The chemical problem at this site is that hydrophobic and acidic side chains share one surface, so a binder that covers the first kind must also accommodate the second. The target is a DUF982 domain-containing protein from Rhizobiaceae, possibly one domain of the full protein, and the binder is a 123-residue nanobody (VHH).

Target sequence: MSIEWKNSVSVRIGTGHAEMIKGPVEAFDALNNRWPAEHGALYVEAKSQCSDAVARGSADEGARNAFIDAAVEATLLA

Starting nanobody: QVQLVETGGGLVQAGGSLRLSCAASGSLDNIFVMGWFRQAPGKEREFVATIFWGSGSTYYADSVKGRFTISRDNGKNMVYLQMHSLKPEDTAIYYCAAGRDYKSIKTEANLYWGQGTQVTVSS

A model of the two together, with the target as the first chain:
């Protein structure tokens, strides 16, 4: 069972439908493998915090906040 | 509908300090960034600072780094601009802005704007 945030984050990456990111594992996968190529400072911070949350096995609402900011930076909130 | 009201402007001596406040009200569900812009007479409006509503991360214009601090109070939907070491060049109307994403800040499009508050720095 994966570690999940209390509330998911809805994002649209590329041209597909909005998807709900439920926790730091899914968030790190999105950041690392599917994010737009232009990476700002908030992308870097979100990767670090989500990676740390995964390593600790913790949902970590701070990582969720960092992921939201990365999505806001990249215009990906759906 | 979002409404932004700036307060805290005024006249201050060079080297002085001033704190601007922006109260946001209305339907804030889609507001994820807020920031400050300024416009001096005869000049184009320029970016000053922005704050991201998630973690409180910030970006600043180079001209104000180290002198200005943007901050927020999520419980009261308030954004602040603390200004130190003010210079006559900082004289402008300061505008609070709010939007959905950072692209809106960078392009100055799709933002809600306050009416502005005057800051005058005398030598």
């Amino acid at each position: 069972m994966s570690i999940e945030w209390k509330n998911s984050v809805s994002v649209r990456i590329g041209t597909g439908h909005a998807e709900m990111i439920k926790g730091p594992v899914e968030a790190f996968d999105a950041l690392n493998n599917r994010w737009p190529a232009e990476h700002g400072a908030l992308y870097v911070e979100a990767k670090s915090q989500c990676s740390d949350a995964v390593a600790r096995g913790s949902a970590d609402e701070g990582a969720r906040n960092a992921f939201i900011d990365a999505a806001v930076e990249a215009t990906l909130l759906a | 509908q979002v409404q932004l009201v700036e307060t805290g402007g005024g006249l201050v001596q060079a080297g002085g300090s001033l704190r601007l406040s922006c109260a946001a009200s209305g339907s804030l569900d889609n507001i994820f960034v807020m920031g400050w812009f300024r416009q001096a007479p005869g000049k184009e409006r320029e970016f000053v600072a922005t704050i991201f509503w998630g973690s409180g991360s910030t970006y600043y214009a180079d001209s104000v780094k180290g002198r200005f601090t943007i901050s927020r109070d999520n419980g009261k939907n308030m954004v602040y601009l603390q200004m130190h070491s003010l210079k006559p060049e900082d004289t402008a109307i300061y505008y609070c802005a709010a939007g959905r994403d950072y692209k809106s800040i960078k392009t100055e499009a799709n933002l809600y704007w306050g009416q502005g508050t005057q800051v005058t720095v005398s030598s």

Numbering runs sequentially along each chain and follows no antibody scheme. On the target, L42, N65, A66, I68, D69, V72 and E73 lie in helices, while T75, L77 and A78 lie in a loop at the C-terminus. Each trial makes one mutation in the reference, meaning the best design so far. However plausible, the structures and binding effects described here are computed, not measured.

## Trial 1: S55D

Binder S55, in CDR2, hydrogen bonds to target D69 through both its backbone and its hydroxyl. Against the reference, the S55D variant loses heavily on predicted affinity. It has no reliable bound position, so its contacts cannot be read. The likely cause is that a hydrogen-bond donor becomes a negative charge facing another negative charge.

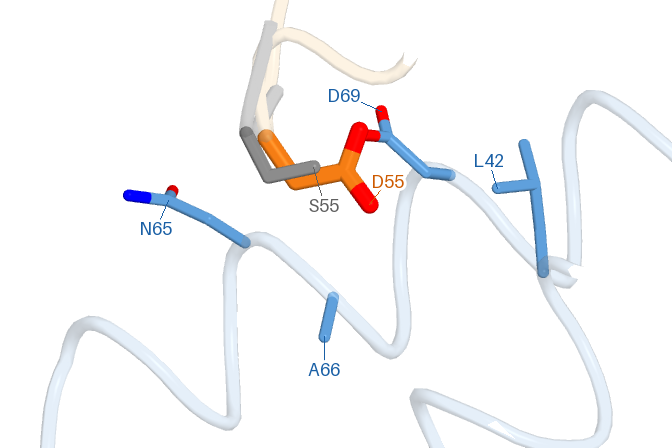
S55D laid onto the reference pose near target L42, N65, A66 and D69, with the old side chain gray, the new one orange and target residues blue. Each close-up shows one of several predicted models, with close polar atoms joined by dashes; the text goes by what most predictions agree on, which may be fewer bonds.

## Trial 2: Y102G

In CDR3, binder Y102 makes a backbone-to-backbone hydrogen bond with target V72 and rests against E73. With Y102G, the predicted affinity of the binder for the target falls sharply. No dependable binding mode emerges. Glycine could still make the backbone bond, but it removes the ring and probably loosens the loop that presents that bond.

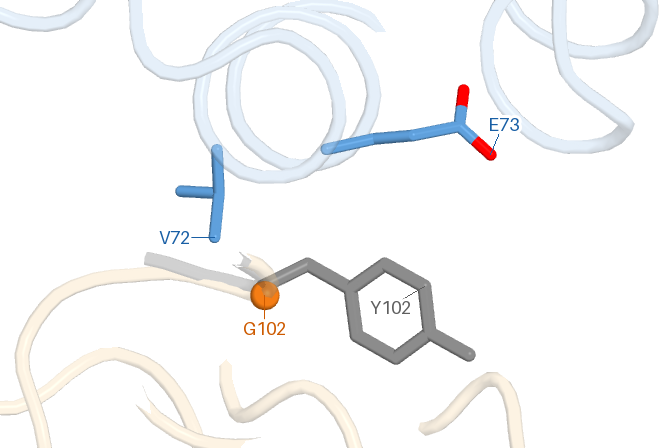
Y102G with target V72 and E73.

## Trial 3: Y59M

Binder Y59, in CDR2, hydrogen bonds to target E73. If Y59M were made, binding would probably be improved. M59 gives up that bond and lies against target L42, while binder S57 loses its contact with L42. A flexible, nonpolar side chain suits a leucine neighbor, and the tyrosine's bond may be worth little because water can replace it. Y59M joins the reference.

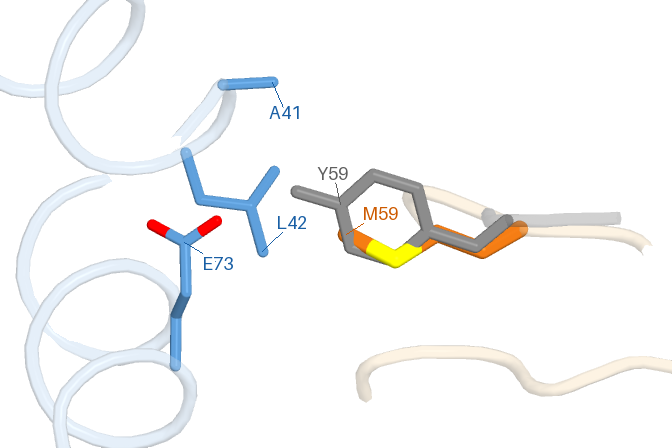
Y59M with target A41, L42 and E73.

## Trial 4: G54T

Binder G54, in CDR2, has no side chain and hydrogen bonds to target D69 through its backbone. With G54T, the modelled complex seems more loosely bound. T54 reaches target N65 and I68, but the D69 bond disappears, as does the bond from binder R100 to the backbone of target A78. The added contact apparently does not repay these losses.

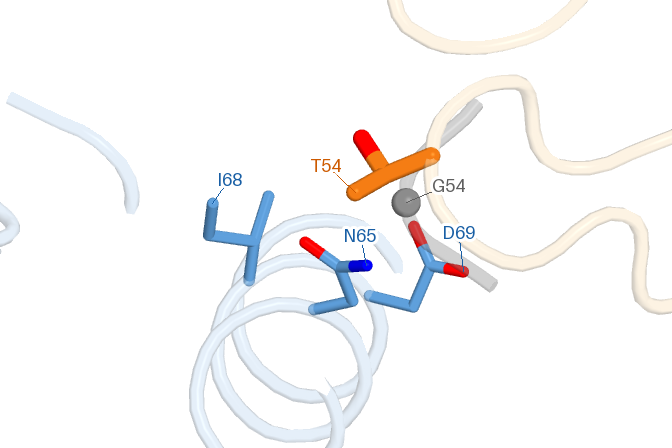
G54T with target N65, I68 and D69.

## Trial 5: F52W

The ring of binder F52, in CDR2, touches target L42, D69, V72 and E73. Against the reference, the F52W variant loses by a wide margin on computed affinity. Its placement on the target is uncertain. Tryptophan is also aromatic, but its larger ring system probably does not fit the space between these residues.

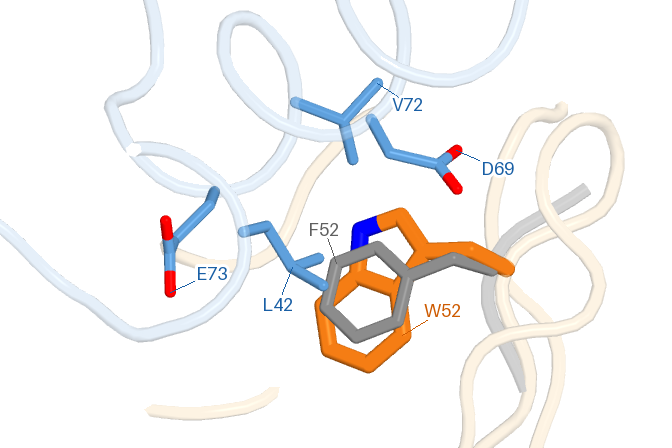
F52W laid onto the reference pose among target L42, D69, V72 and E73.

## Trial 6: K103D

Binder K103, in CDR3, lies against target T75. With K103D, the expected affinity falls. D103 only grazes T75. Aspartate lacks lysine's long hydrocarbon stem and brings negative charge toward an acidic site, and either change could account for the result.

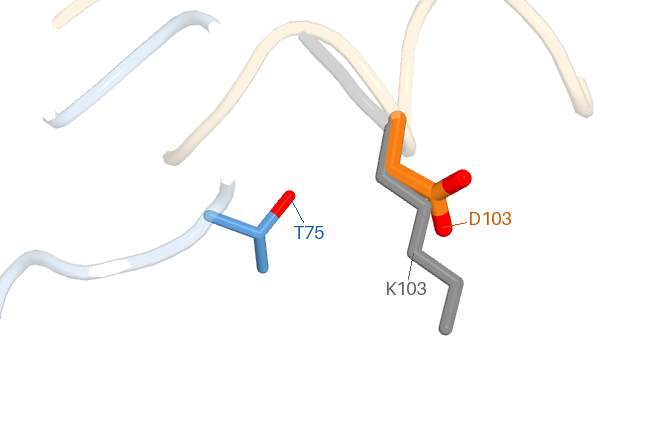
K103D with target T75.

## Trial 7: F52R

This mutation replaces the binder ring that sits among target L42, D69, V72 and E73 with a long, positive side chain. If F52R were made, binding would probably be severely compromised. The variant finds no trustworthy position on the target. Arginine might pair with the nearby acids, but it seems a poor substitute for a compact, nonpolar ring against leucine and valine.

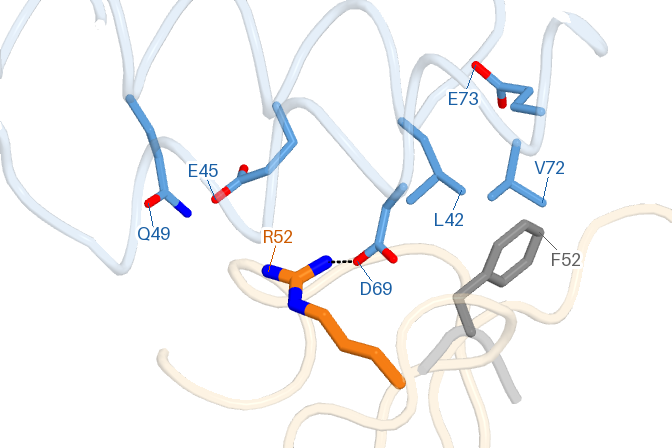
F52R with target L42, E45, Q49, D69, V72 and E73.

## Trial 8: G54R

Arginine replaces the binder glycine whose backbone bonds to target D69. With G54R, the complex seems more loosely bound in the prediction. R54 touches target N65 and I68, but loses the D69 bond and comes close to the like charge of target R64. Elsewhere, binder F32 gains contact with I68, while the M59 contact with target L42 and the R100 bond to target A78 are lost. Repulsion may contribute, although the missing D69 bond is a feature shared with uncharged threonine.

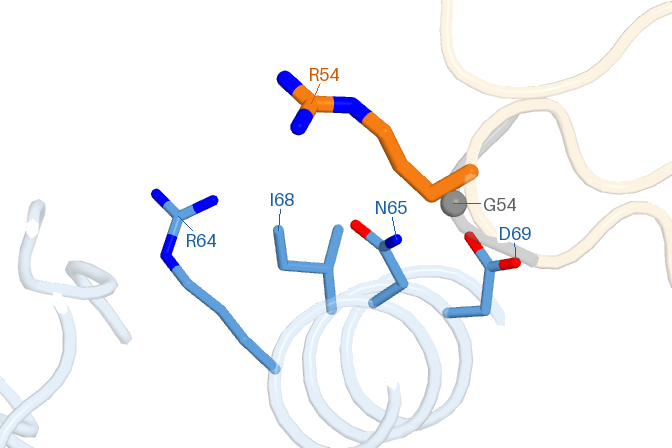
G54R with target R64, N65, I68 and D69.

## Trial 9: R100E

Binder R100, in CDR3, hydrogen bonds to the backbone of target L77 and A78. Against the reference, the R100E variant loses on predicted affinity. E100 makes neither bond and merely brushes target V72. Arginine can donate hydrogen bonds to backbone oxygens and a carboxylate cannot, which probably leaves the end of the target chain without a partner.

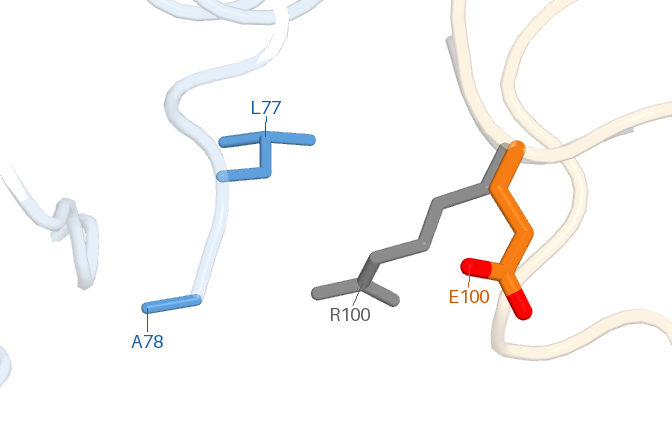
R100E with target L77 and A78.

## Trial 10: D101Q

Binder D101, in CDR3, sits against target V72 and T75. With D101Q, the computed affinity falls steeply. Q101 keeps only T75, and binder R100 loses its bond to the backbone of target L77. In exchange, binder F32 touches target I68 and binder Y102 adds contact with V72. The short aspartate may help hold CDR3 in shape, though these shifts do not clearly explain so large a drop.

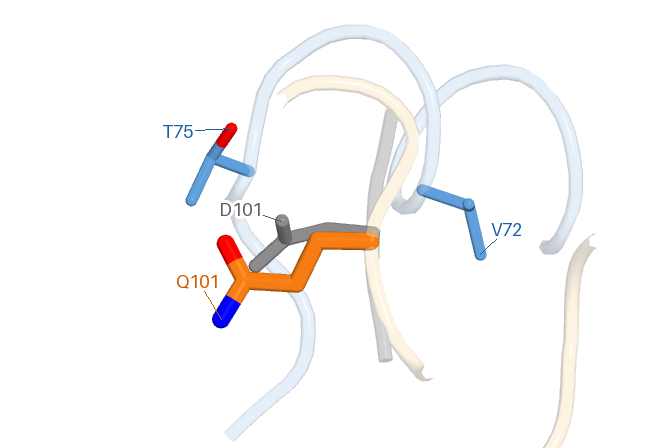
D101Q with target V72 and T75.

## Trial 11: Y102T

Threonine replaces the binder tyrosine that bonds to the backbone of target V72 and leans on E73. If Y102T were made, binding would probably be badly compromised. As with glycine, the bound arrangement is left in doubt. A short side chain with a hydroxyl does not appear to replace the broad surface of the ring.

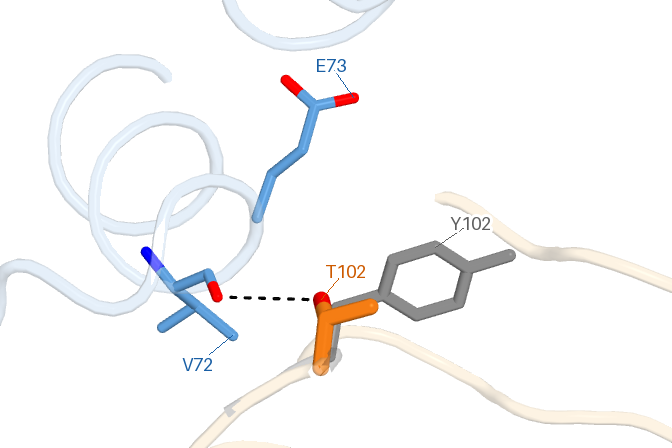
Y102T with target V72 and E73.

## Trial 12: G54N

This mutation puts a small amide on the binder residue whose backbone bonds to target D69. With G54N, the modelled complex seems more loosely bound. N54 meets target N65 and I68 but lacks the D69 bond, and binder M59 parts from target L42. Three chemically different side chains have now given up the same bond, suggesting that its loss is the common cost.

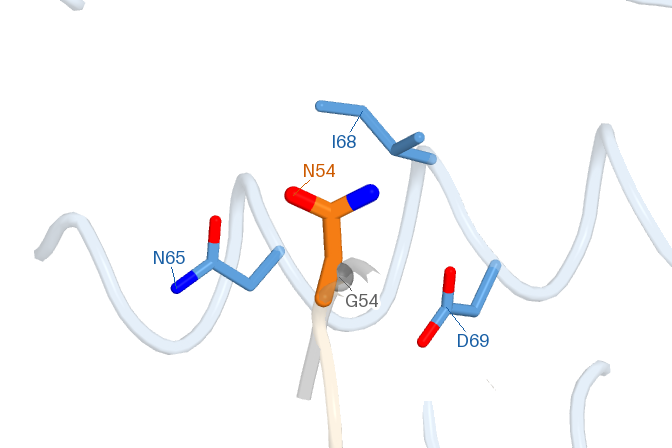
G54N with target N65, I68 and D69.

## Trial 13: R100A

Alanine removes the binder side chain that bonds to the backbone of target L77 and A78. Against the reference, the R100A variant loses on expected affinity. A100 has only a faint contact with target V72. Since a neutral replacement is costly as well as an acidic one, the arginine itself probably contributes by reaching the target's tail.

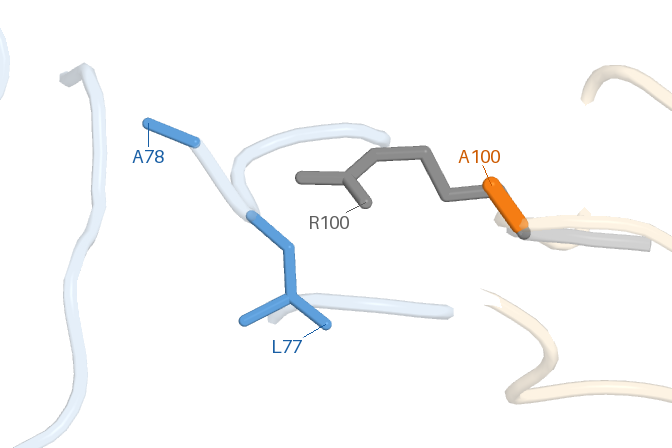
R100A with target L77 and A78.

## Trial 14: Y102K

Binder Y102, with its backbone bond to target V72 and its ring beside E73, becomes a residue that could pair with that glutamate. With Y102K, the predicted affinity falls a long way. K102 keeps both the V72 bond and the E73 contact, but binder F52 loses E73 and binder M59 loses target L42. Together with the glycine and threonine results, this suggests that the ring helps seat the wider interface, and that the backbone bond alone is not enough.

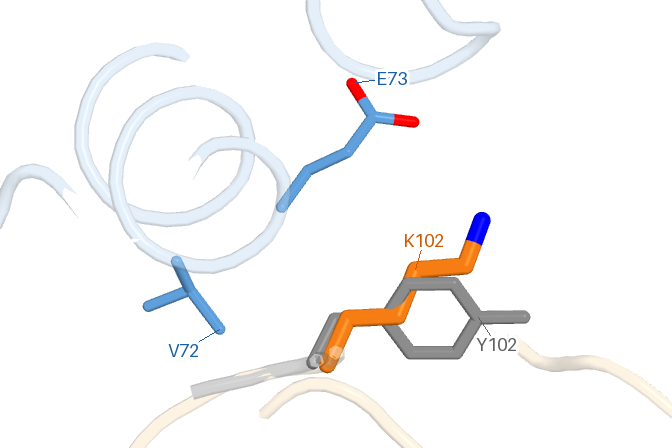
Y102K with target V72 and E73.

## Trial 15: G54H

An imidazole ring is added at binder G54, which touches the target through its backbone bond to D69. If G54H were made, binding would probably be improved. H54 lies against target N65 and I68 while keeping the D69 bond, and binder S55 gains close contact with D69. The M59 contact with target L42 and the R100 bond to target A78 are lost. Histidine is the only replacement tried here that adds surface and retains the backbone bond, which likely explains the difference. G54H joins Y59M in the reference.

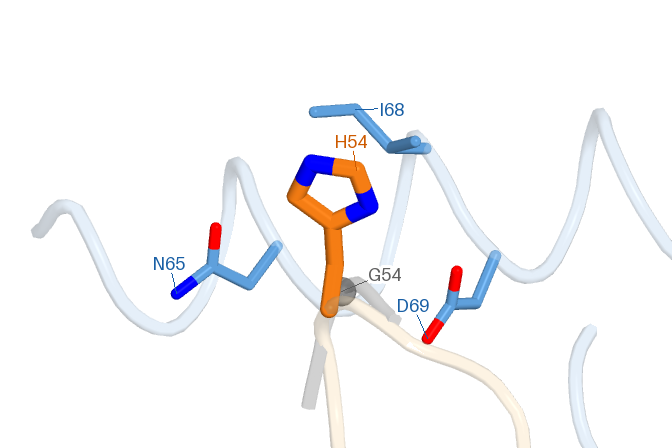
G54H with target N65, I68 and D69.

## Trial 16: S55W

Binder S55 now rests against target D69 as well as bonding to it through backbone and hydroxyl. With S55W, the computed complex seems far more loosely bound. W55 holds no consistent contact with the target. The indole is probably too bulky for this spot, and it removes the hydroxyl that serves D69.

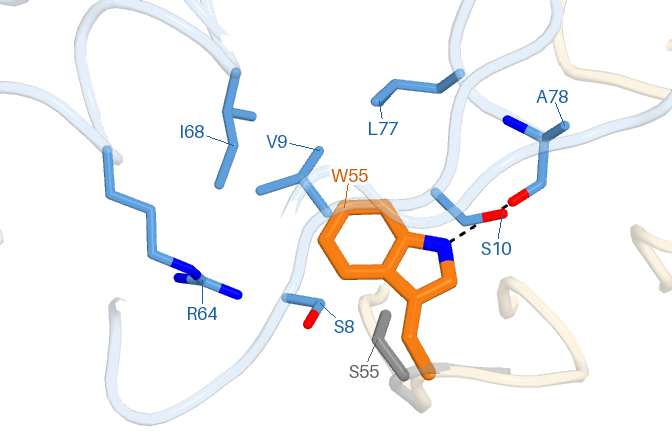
S55W, with the reference binder laid onto the new pose, and target S8, V9, S10, R64, I68, L77 and A78.

## Trial 17: S55T

This mutation adds a methyl group to the binder serine that touches and hydrogen bonds to target D69. Against the reference, the S55T variant wins on predicted affinity. T55 preserves the backbone and hydroxyl bonds to D69 and extends its contact to target N65 and A66. The methyl seems to fill a little space along the helix without disturbing the hydroxyl. S55T is carried forward.

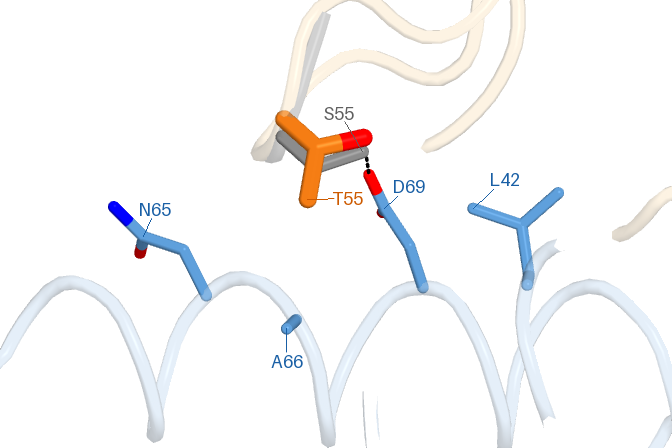
S55T with target L42, N65, A66 and D69.

## Trial 18: F32R

Binder F32, in CDR1, covers target V72 and L77. With F32R, the expected affinity falls sharply. R32 touches the same residues, so the list of contacts does not explain the drop. Chemistry offers a likely reason, since a charged group is costly to bury against valine and leucine.

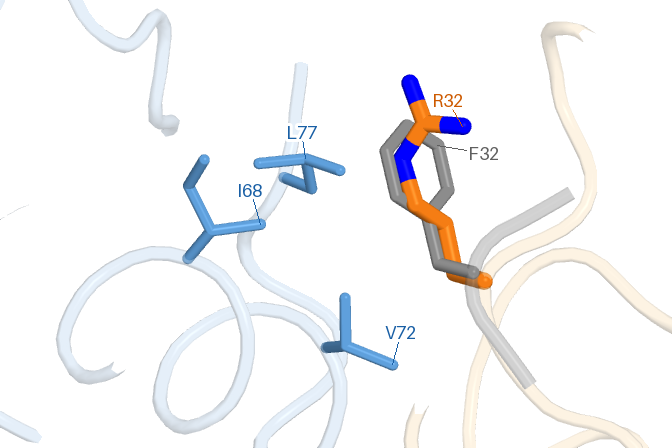
F32R with target I68, V72 and L77.

## What this target wants

The best design overall carries G54H, S55T and Y59M, all in CDR2. It is predicted to bind far better than the starting nanobody, and its interface is modelled with confidence.

Final nanobody: QVQLVETGGGLVQAGGSLRLSCAASGSLDNIFVMGWFRQAPGKEREFVATIFWHTGSTMYADSVKGRFTISRDNGKNMVYLQMHSLKPEDTAIYYCAAGRDYKSIKTEANLYWGQGTQVTVSS

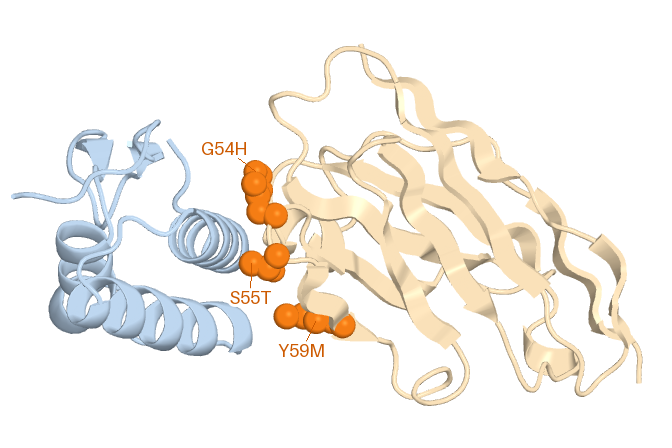
The whole final complex, with the target pale blue, the binder pale orange and the side chains that differ from the start as orange spheres.

The predictions favor keeping three aromatic residues on the binder: F32 over target V72 and L77, F52 among L42, D69, V72 and E73, and Y102 beside E73 with its backbone bonded to V72. Every replacement tried at these positions carries a large predicted cost.

Around target D69, they favor added surface that preserves the hydrogen bonds. Binder position 54 does best with histidine, which also reaches N65 and I68, and position 55 with a small hydroxyl-bearing residue, preferably threonine. At binder position 59, methionine is preferred to tyrosine, although the reason is uncertain: in the final model S57, not M59, touches target L42.

At the target's tail, they favor binder R100 as a donor to the L77 backbone, the short D101 against V72 and T75, and the long K103 against T75.

The changes to avoid, by these predictions, are new acids at binder positions 55, 100 and 103, tryptophan at 52 or 55, and side chains at 54 that sacrifice the D69 bond. Although the site is acidic, trading an aromatic ring for a positive charge is strongly disfavored wherever it is tried.